The starting design was a 118-residue nanobody set against the helices of NblA, a phycobilisome degradation protein from cyanobacteria. Nothing here was measured in an experiment: the structures and binding effects are all computational predictions.

Target sequence: MMKQIEINSPVQKVLRSKLMEIPNQLTMEQEFKLRVFKEQVKNLNQNQAQECLIELFRQMMVKDNLYKHLLKNI

Starting nanobody: QVQLVESGGGMVQPGGSLRLSCAASGFKFSSAVMSWVRRAPGKGPEWVSTISSNNDSTNYADSVKGRFTISRDNAKNTLYLQMNSLKPEDTALYYCAALDIRRIILHWGQGTQVTVSS

This is the structural model for those sequences.
């Protein structure tokens, strides 16, 4: 069930600020995985790189859908 | 279920050689870019080498260039690392990693220990 919350209340501004801050940094293990991913993608041919980019975009949209779903249920 | 199983590690004296293997299953190995990475005691992880899916491109970290050779056998679903002229600073846990471009998933093995000491 979604409650109506007044936009721009002091509480709402604090909540939005904290949400924008928390997901901004990668962990040490994620930074390492990103470094290895970088080296691996350098070795993709053009067709493989295009396939990789399309799949990344798809996964980003799927994650966006998940976040929208979770926010609706708050 | 994706599995990457490293083997071939052990103890060796400086100047010695070892050959690591990584047996892969649960994904299309012939389509995956493969890497070796290592983690020395008390240090952060280090990328070692990467090989393209069709063996036409290999890259090495400067610290191992000329001493290590990455290779693969797509018929056997196996990745290799030939390590020559080993130094004490090569002591580390060595992992293989696979990029599955169809799912954008980076898979890792459990690692095999290499210890180079006099």
């Amino acid at each position: 069930m979604m409650k109506q919350i007044e936009i721009n209340s002091p509480v709402q501004k604090v909540l939005r600020s904290k949400l924008m801050e928390i997901p901004n940094q990668l962990t040490m293990e994620q930074e390492f995985k990103l470094r290895v991913f970088k080296e691996q993608v350098k070795n993709l041919n053009q067709n493989q790189a295009q396939e990789c980019l399309i799949e990344l975009f798809r996964q980003m949209m799927v994650k966006d859908n998940l976040y929208k779903h979770l926010l609706k249920n708050i | 279920q994706v599995q990457l199983v490293e083997s071939g590690g052990g103890m060796v004296q400086p100047g010695g050689s070892l050959r690591l293997s990584c047996a892969a299953s649960g994904f299309k190995f012939s389509s995956a870019v493969m890497s070796w990475v290592r983690r020395a005691p008390g240090k952060g992880p280090e990328w070692v080498s990467t090989i393209s899916s069709n063996n036409d491109s290999t890259n090495y970290a400067d610290s191992v260039k000329g001493r290590f050779t990455i290779s693969r056998d797509n018929a056997k679903n196996t990745l290799y690392l030939q390590m020559n002229s080993l130094k004490p600073e090569d002591t580390a846990l060595y992992y293989c990693a696979a990029l599955d471009i169809r799912r954008i998933i980076l898979h890792w093995g459990q690692g095999t220990q290499v210890t180079v000491s006099s």

Residues are numbered sequentially along each chain, without an antibody numbering scheme. The nanobody's framework covered target F32, K33 and V36 and formed a salt bridge to E29. Its CDR1 and CDR2 loops hydrogen-bonded to target Q40, N43 and Q48, while CDR3 laid hydrophobic side chains against target F37, L44, C52 and L56. Every edit was made to the nanobody, and each candidate was built on and compared with the best design so far.

## Candidate 1: position 33

The first edit was V to S at position 33, where valine touched target Q40, N43 and L44. Computed binding was essentially unchanged, and valine stayed. The candidate could not be placed reliably on the target, so serine's contacts were unknown.

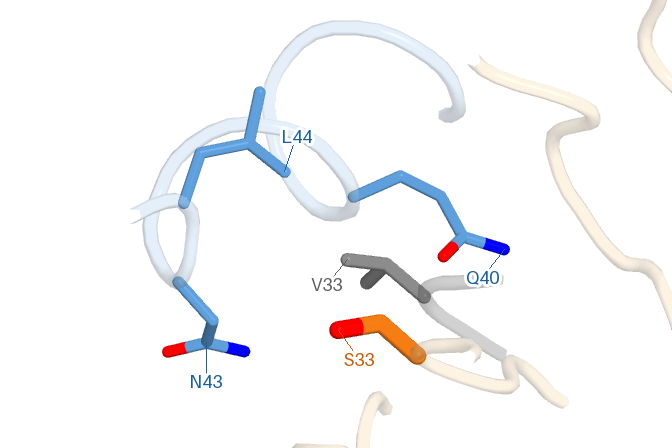
V to S at position 33 near target Q40, N43 and L44, with the old side chain gray, the new one orange and target residues blue. These views use one predicted model apiece and draw its polar contacts as dashes; some don't hold up in repeat predictions, and the text doesn't count them.

## Candidate 2: positions 35 and 104

S to R at position 35 came with I to F at position 104. The serine had hydrogen-bonded to target Q40, and the isoleucine lay against target F37, C52, E55 and L56. The pair scored below the starting design. No dependable pose emerged, though either larger side chain may have crowded the interface.

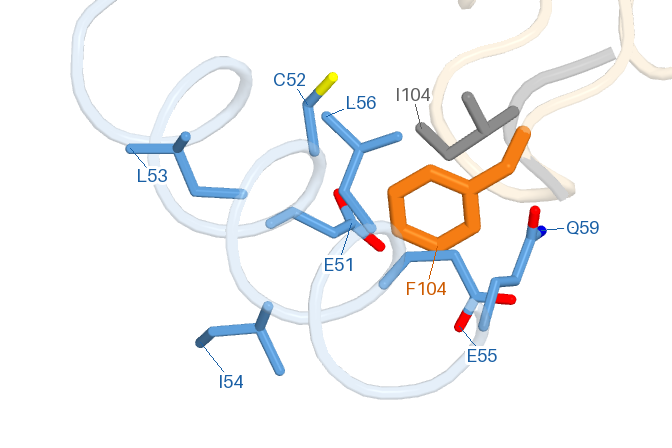
I to F at position 104, overlaid on the earlier pose near target C52, E55 and L56.

## Candidate 3: positions 35 and 101

This candidate combined S to E at position 35 with I to L at position 101, replacing a hydrogen-bond partner of target Q40 and a contact with target L44 and Q48. The result was a predicted loss. Its binding geometry was uncertain, leaving no contacts to explain why.

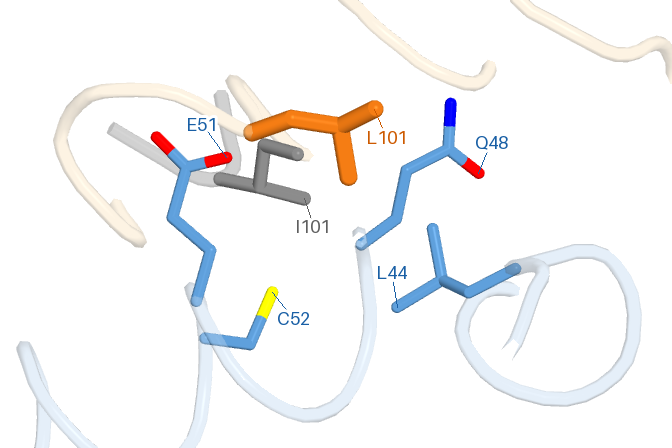
I to L at position 101, beside target L44, Q48, E51 and C52.

## Candidate 4: positions 101 and 106

Next came I to S at position 101 and L to Q at position 106. The isoleucine had touched target L44 and Q48, and the leucine target K33. Computed binding went up sharply, and both edits were carried forward.

Binder S101 touched only target L44, but binder Q106 hydrogen-bonded to both target Q40 and the backbone of K33. Those bonds probably outweighed the loss of a backbone bond from binder V33 to target Q40.

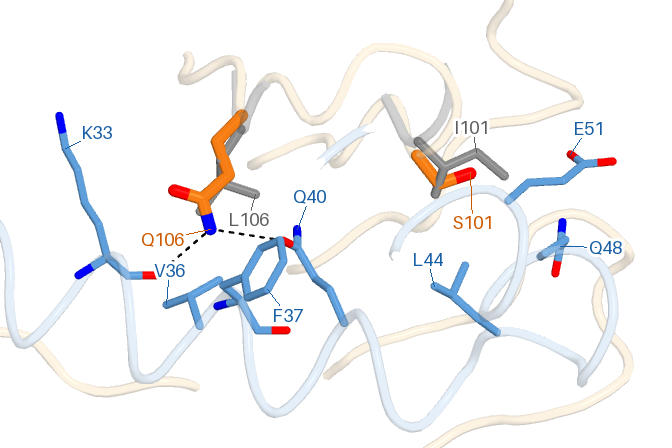
L to Q at position 106 and I to S at position 101, with target K33, Q40 and L44.

## Candidate 5: positions 35 and 104

S to E at position 35 was paired with I to H at position 104. The old residues had bonded to target Q40 and covered the target patch around F37 and L56, respectively. The pair was predicted to impair binding severely. No reliable pose was found, but burying a charge or making a hydrophobic contact more polar could each be costly.

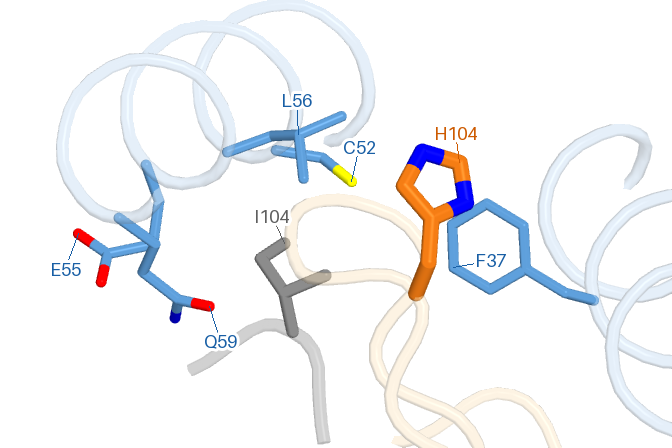
I to H at position 104, overlaid on the earlier pose near target F37, C52 and L56.

## Candidate 6: position 101

S to I at position 101 restored the original residue where serine touched target L44. It outperformed candidate 4 in silico and became the best design so far.

Isoleucine reached target Q48 as well as L44, plausibly filling the space better, and binder N59 gained a hydrogen bond to target E39. Binder Q106 was now the only difference from the start, which singled it out as the source of the earlier gain.

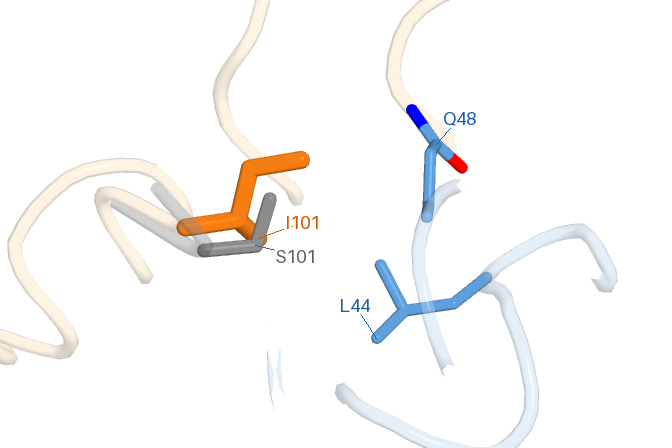
S to I at position 101, beside target L44 and Q48.

## Candidate 7: position 35

S to I at position 35 replaced the hydroxyl that bonded to target Q40. Computed binding fell steeply. The candidate had no trustworthy pose, but this lone edit suggested that a bulky, nonpolar side chain suited the site poorly.

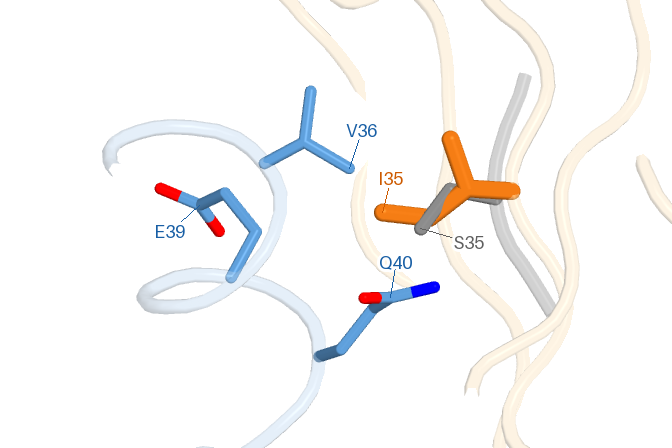
S to I at position 35, near target V36, E39 and Q40.

## Candidate 8: positions 50 and 103

T to V at position 50 accompanied R to Y at position 103. The threonine had touched target E39, Q40 and N43, while the arginine's backbone bonded to target Q59. This candidate scored below the best design so far.

Tyrosine kept the backbone bond, but valine lost contact with target E39, and hydrogen bonds from binder S35 to target Q40 and binder N59 to target E39 disappeared. Removing threonine's hydroxyl may have unsettled this polar region, though neither edit was tested alone.

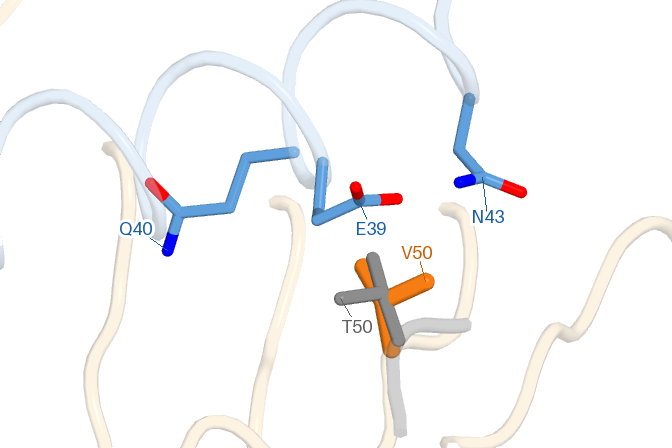
T to V at position 50, facing target E39, Q40 and N43.

## Candidate 9: positions 35 and 104

The edits were S to Q at position 35, which bonded to target Q40, and I to V at position 104, which touched target C52, E55 and L56. A large predicted loss followed.

Glutamine bonded to target Q40 and the backbone of V36, and valine added target F37. However, binder V37 and T50 lost contacts, suggesting that the longer glutamine made its bonds at its neighbors' expense.

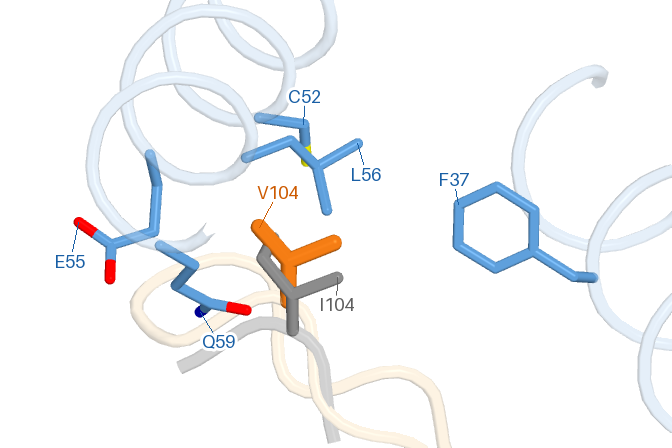
I to V at position 104, among target F37, C52, E55 and L56.

## Candidate 10: position 52

S to L at position 52 enlarged a residue resting on target N43. It underperformed in silico. Leucine kept that contact, but binder T50 lost target E39 and N43, and binder S53 lost its bond to target Q48. The extra bulk may have displaced CDR2.

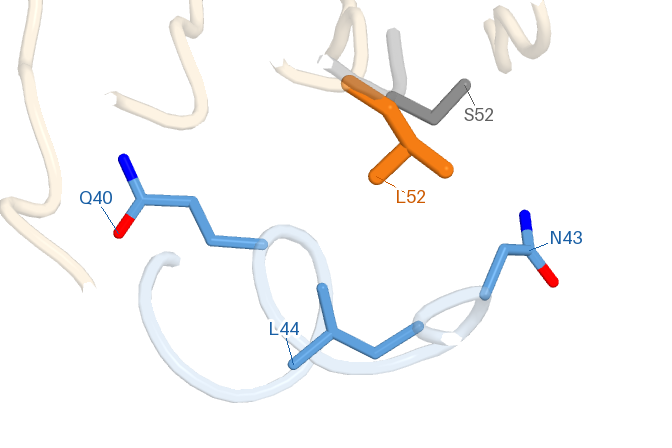
S to L at position 52, near target Q40, N43 and L44.

## Candidate 11: positions 35 and 104

S to N at position 35 and I to L at position 104 again changed the residues facing target Q40 and target C52, E55 and L56. Computed binding went down.

Leucine added target F37, but asparagine touched target Q40 without a hydrogen bond. Binder V37 and T50 lost the same contacts as in candidate 9, hinting again at crowding around position 35.

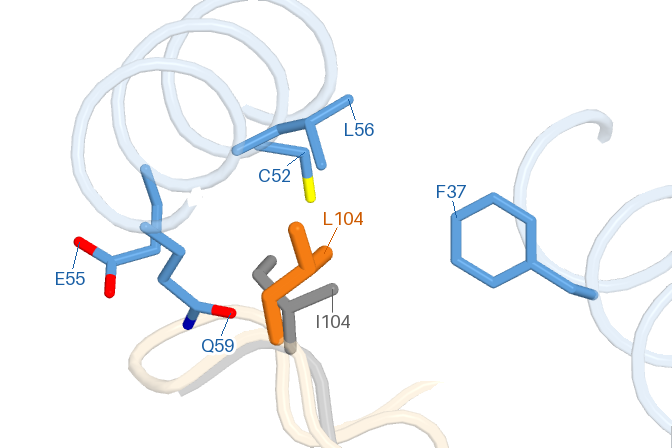
I to L at position 104, among target F37, C52, E55 and L56.

## Candidate 12: positions 53 and 57

S to P at position 53 and S to N at position 57 replaced serines bonded to target Q48 and N43, respectively. Together they were predicted to impair binding.

Asparagine still bonded to target N43, but proline, which has no hydroxyl, made no lasting contact. Binder N59 also lost its bonds to target E39 and N43, so a thinner polar network was the likely cause.

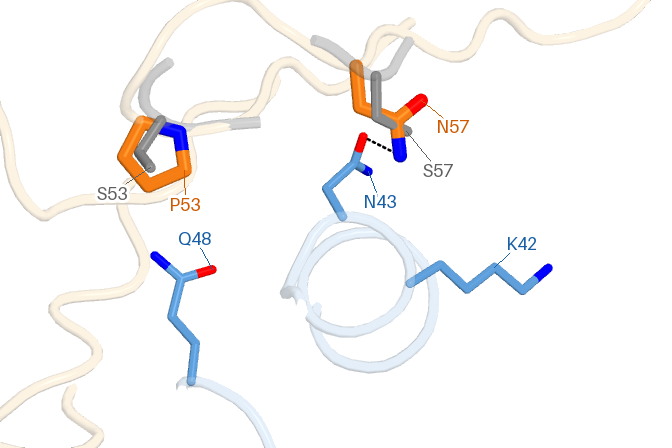
S to N at position 57 and S to P at position 53, with target K42, N43 and Q48.

## Candidate 13: positions 99 and 101

L to V at position 99 came with I to Q at position 101. The leucine had rested on target F37 and Q40, and the isoleucine on target L44 and Q48. The candidate scored far below the best design so far. Its placement was unresolved, so weaker hydrophobic packing was only a possible explanation.

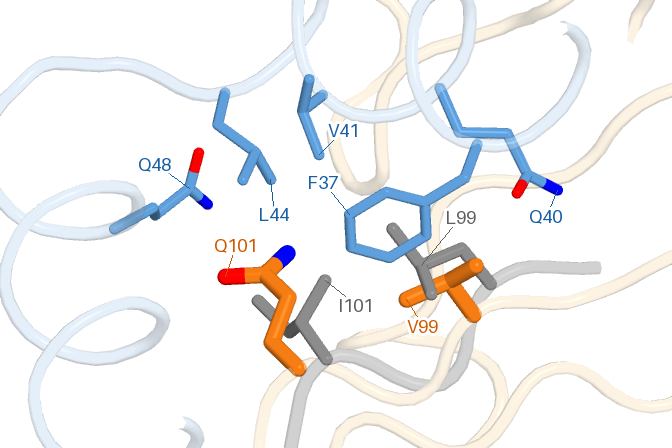
L to V at position 99 and I to Q at position 101, with target F37, Q40, L44 and Q48.

## Candidate 14: positions 102 and 106

This candidate carried R to Y at position 102 and Q to Y at position 106. The arginine only grazed target E55, whereas the glutamine bonded to target K33 and Q40. The predicted loss was large. No convincing pose emerged, but tyrosine probably could not reproduce the bonds of glutamine's amide.

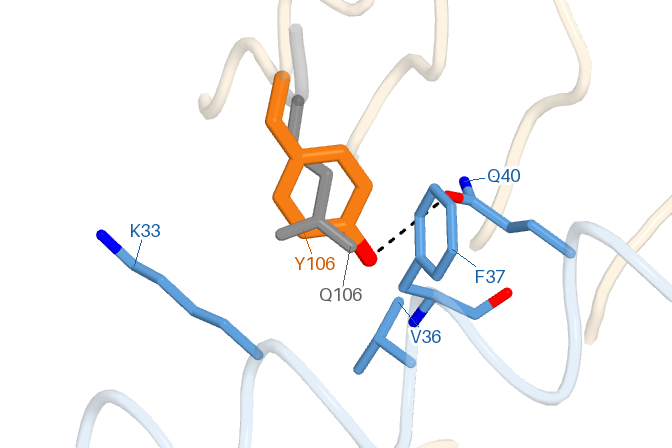
Q to Y at position 106, near target K33, V36, F37 and Q40.

## Candidate 15: positions 35 and 50

S to E at position 35 and T to V at position 50 altered two neighbors of target Q40, the second also touching target E39 and N43. Computed binding dropped sharply. The modelled complex was too uncertain to show why, although both edits had appeared in earlier predicted losses.

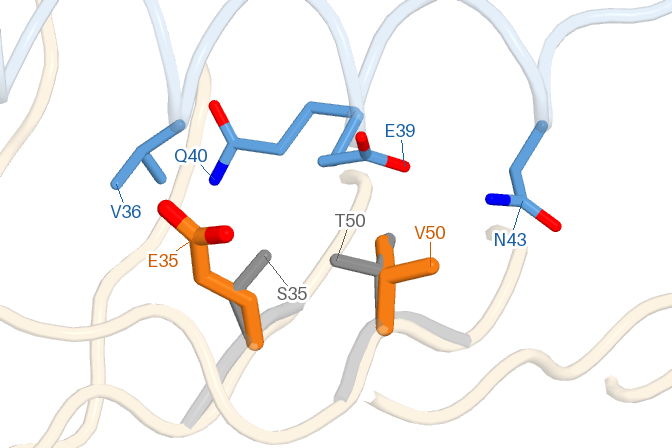
T to V at position 50 and S to E at position 35, overlaid on the earlier pose near target E39, Q40 and N43.

## Candidate 16: position 101

I to L at position 101 reshaped the side chain lying on target L44 and Q48. It scored about level with the best design so far and was not kept. Leucine touched only target L44, and some CDR2 contacts lapsed, but its similar size and hydrophobicity apparently sufficed.

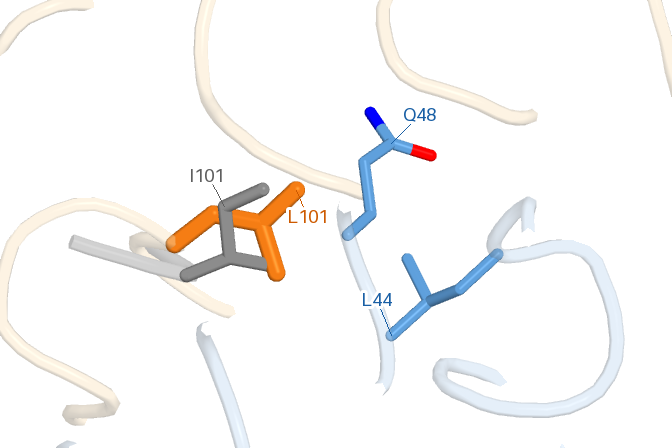
I to L at position 101, beside target L44 and Q48.

## Candidate 17: positions 102 and 104

R to P at position 102 was combined with I to V at position 104. The arginine had brushed target E55, and the isoleucine sat on target C52, E55 and L56. The pair was predicted to improve binding, and both edits were kept.

Valine held those contacts and added target F37, while proline only skimmed target E51 and E55. Binder N59 lost its bond to target E39. Proline may have stiffened CDR3, or valine may have fitted better, but their effects could not be separated.

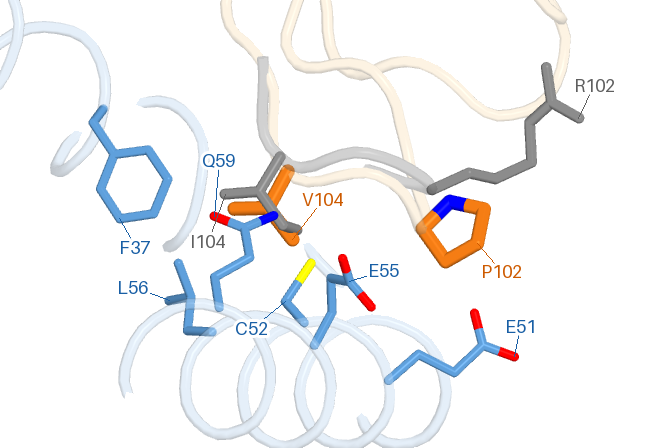
I to V at position 104 and R to P at position 102, with target F37, E51, C52, E55 and L56.

## Candidate 18: positions 97 and 98

A to Q at position 97 and A to Q at position 98 lengthened two residues in faint contact with target Q40. The candidate underperformed by a wide margin in silico.

Binder Q97 gained a hydrogen bond to target Q40, while Q98 remained peripheral. The salt bridge from binder R39 to target E29 vanished, and binder V37 and W108 lost target V36, suggesting that the added bulk shifted the framework.

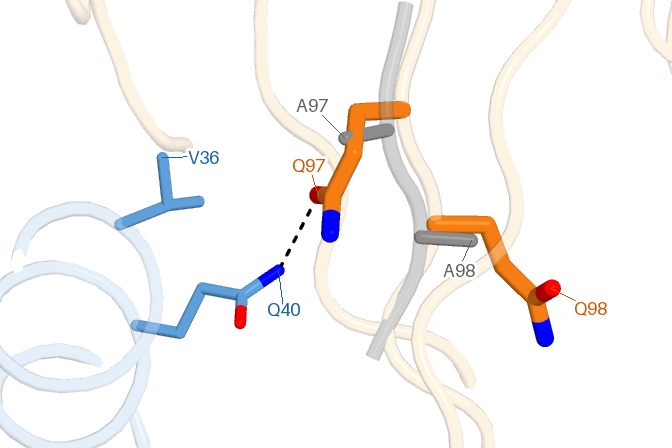
A to Q at positions 97 and 98, near target V36 and Q40.

## Candidate 19: positions 59 and 104

N to S at position 59 came with V to Y at position 104. The asparagine had bonded to target N43, and the valine covered target F37, C52, E55 and L56. The outcome was a predicted loss.

Serine lost the bond and only grazed target E39. Tyrosine bonded to target E51 and the backbone of Q48 but left F37 and L56. Its new bonds apparently did not make up for the contacts lost across the interface.

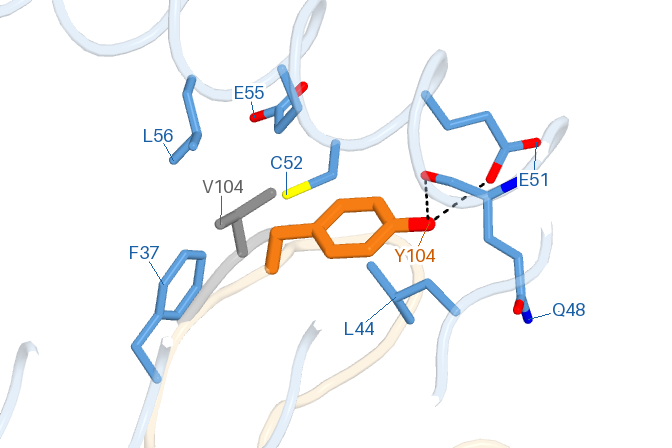
V to Y at position 104, with target F37, Q48, E51 and L56.

## The resulting design

Candidate 17 was the best overall, with a confidently modelled interface and predicted binding far above the start. It carried R to P at position 102, I to V at position 104 and L to Q at position 106.

Final nanobody: QVQLVESGGGMVQPGGSLRLSCAASGFKFSSAVMSWVRRAPGKGPEWVSTISSNNDSTNYADSVKGRFTISRDNAKNTLYLQMNSLKPEDTALYYCAALDIPRVIQHWGQGTQVTVSS

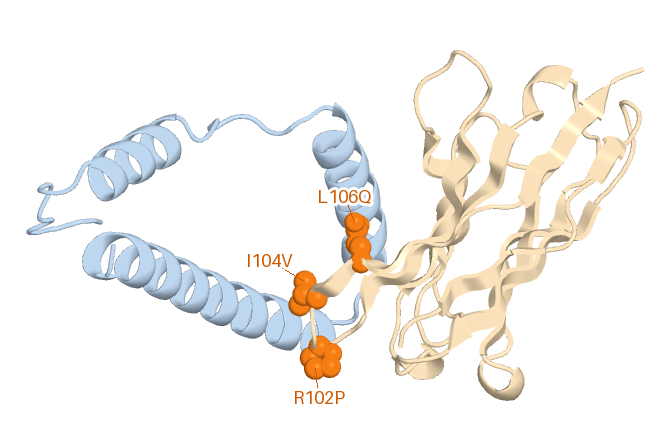
The whole final complex, with the target pale blue, the binder pale orange and side chains that differ from the start as orange spheres.

## What NblA wants from a binder

The predictions favored well-placed polar partners for target Q40: serine at binder position 35 and glutamine at 106, which also reached the backbone of target K33. Beside them, they favored aliphatic CDR3 side chains, with leucine at 99, isoleucine or leucine at 101, and valine at 104, together with proline at 102. In the best models, compact polar residues at binder positions 50, 52, 53, 57 and 59 faced target N43 and Q48. Binder V37, P45 and W108 covered target F32, and binder R39 paired with target E29.

The predictions argued against enlarging position 35, since every candidate that did so lost ground, although only isoleucine was tested alone. They also disfavored leucine at 52, paired glutamines at 97 and 98, and the combinations that put an aromatic ring at 104 or 106. Added hydrogen bonds were favored only when the surrounding packing largely survived.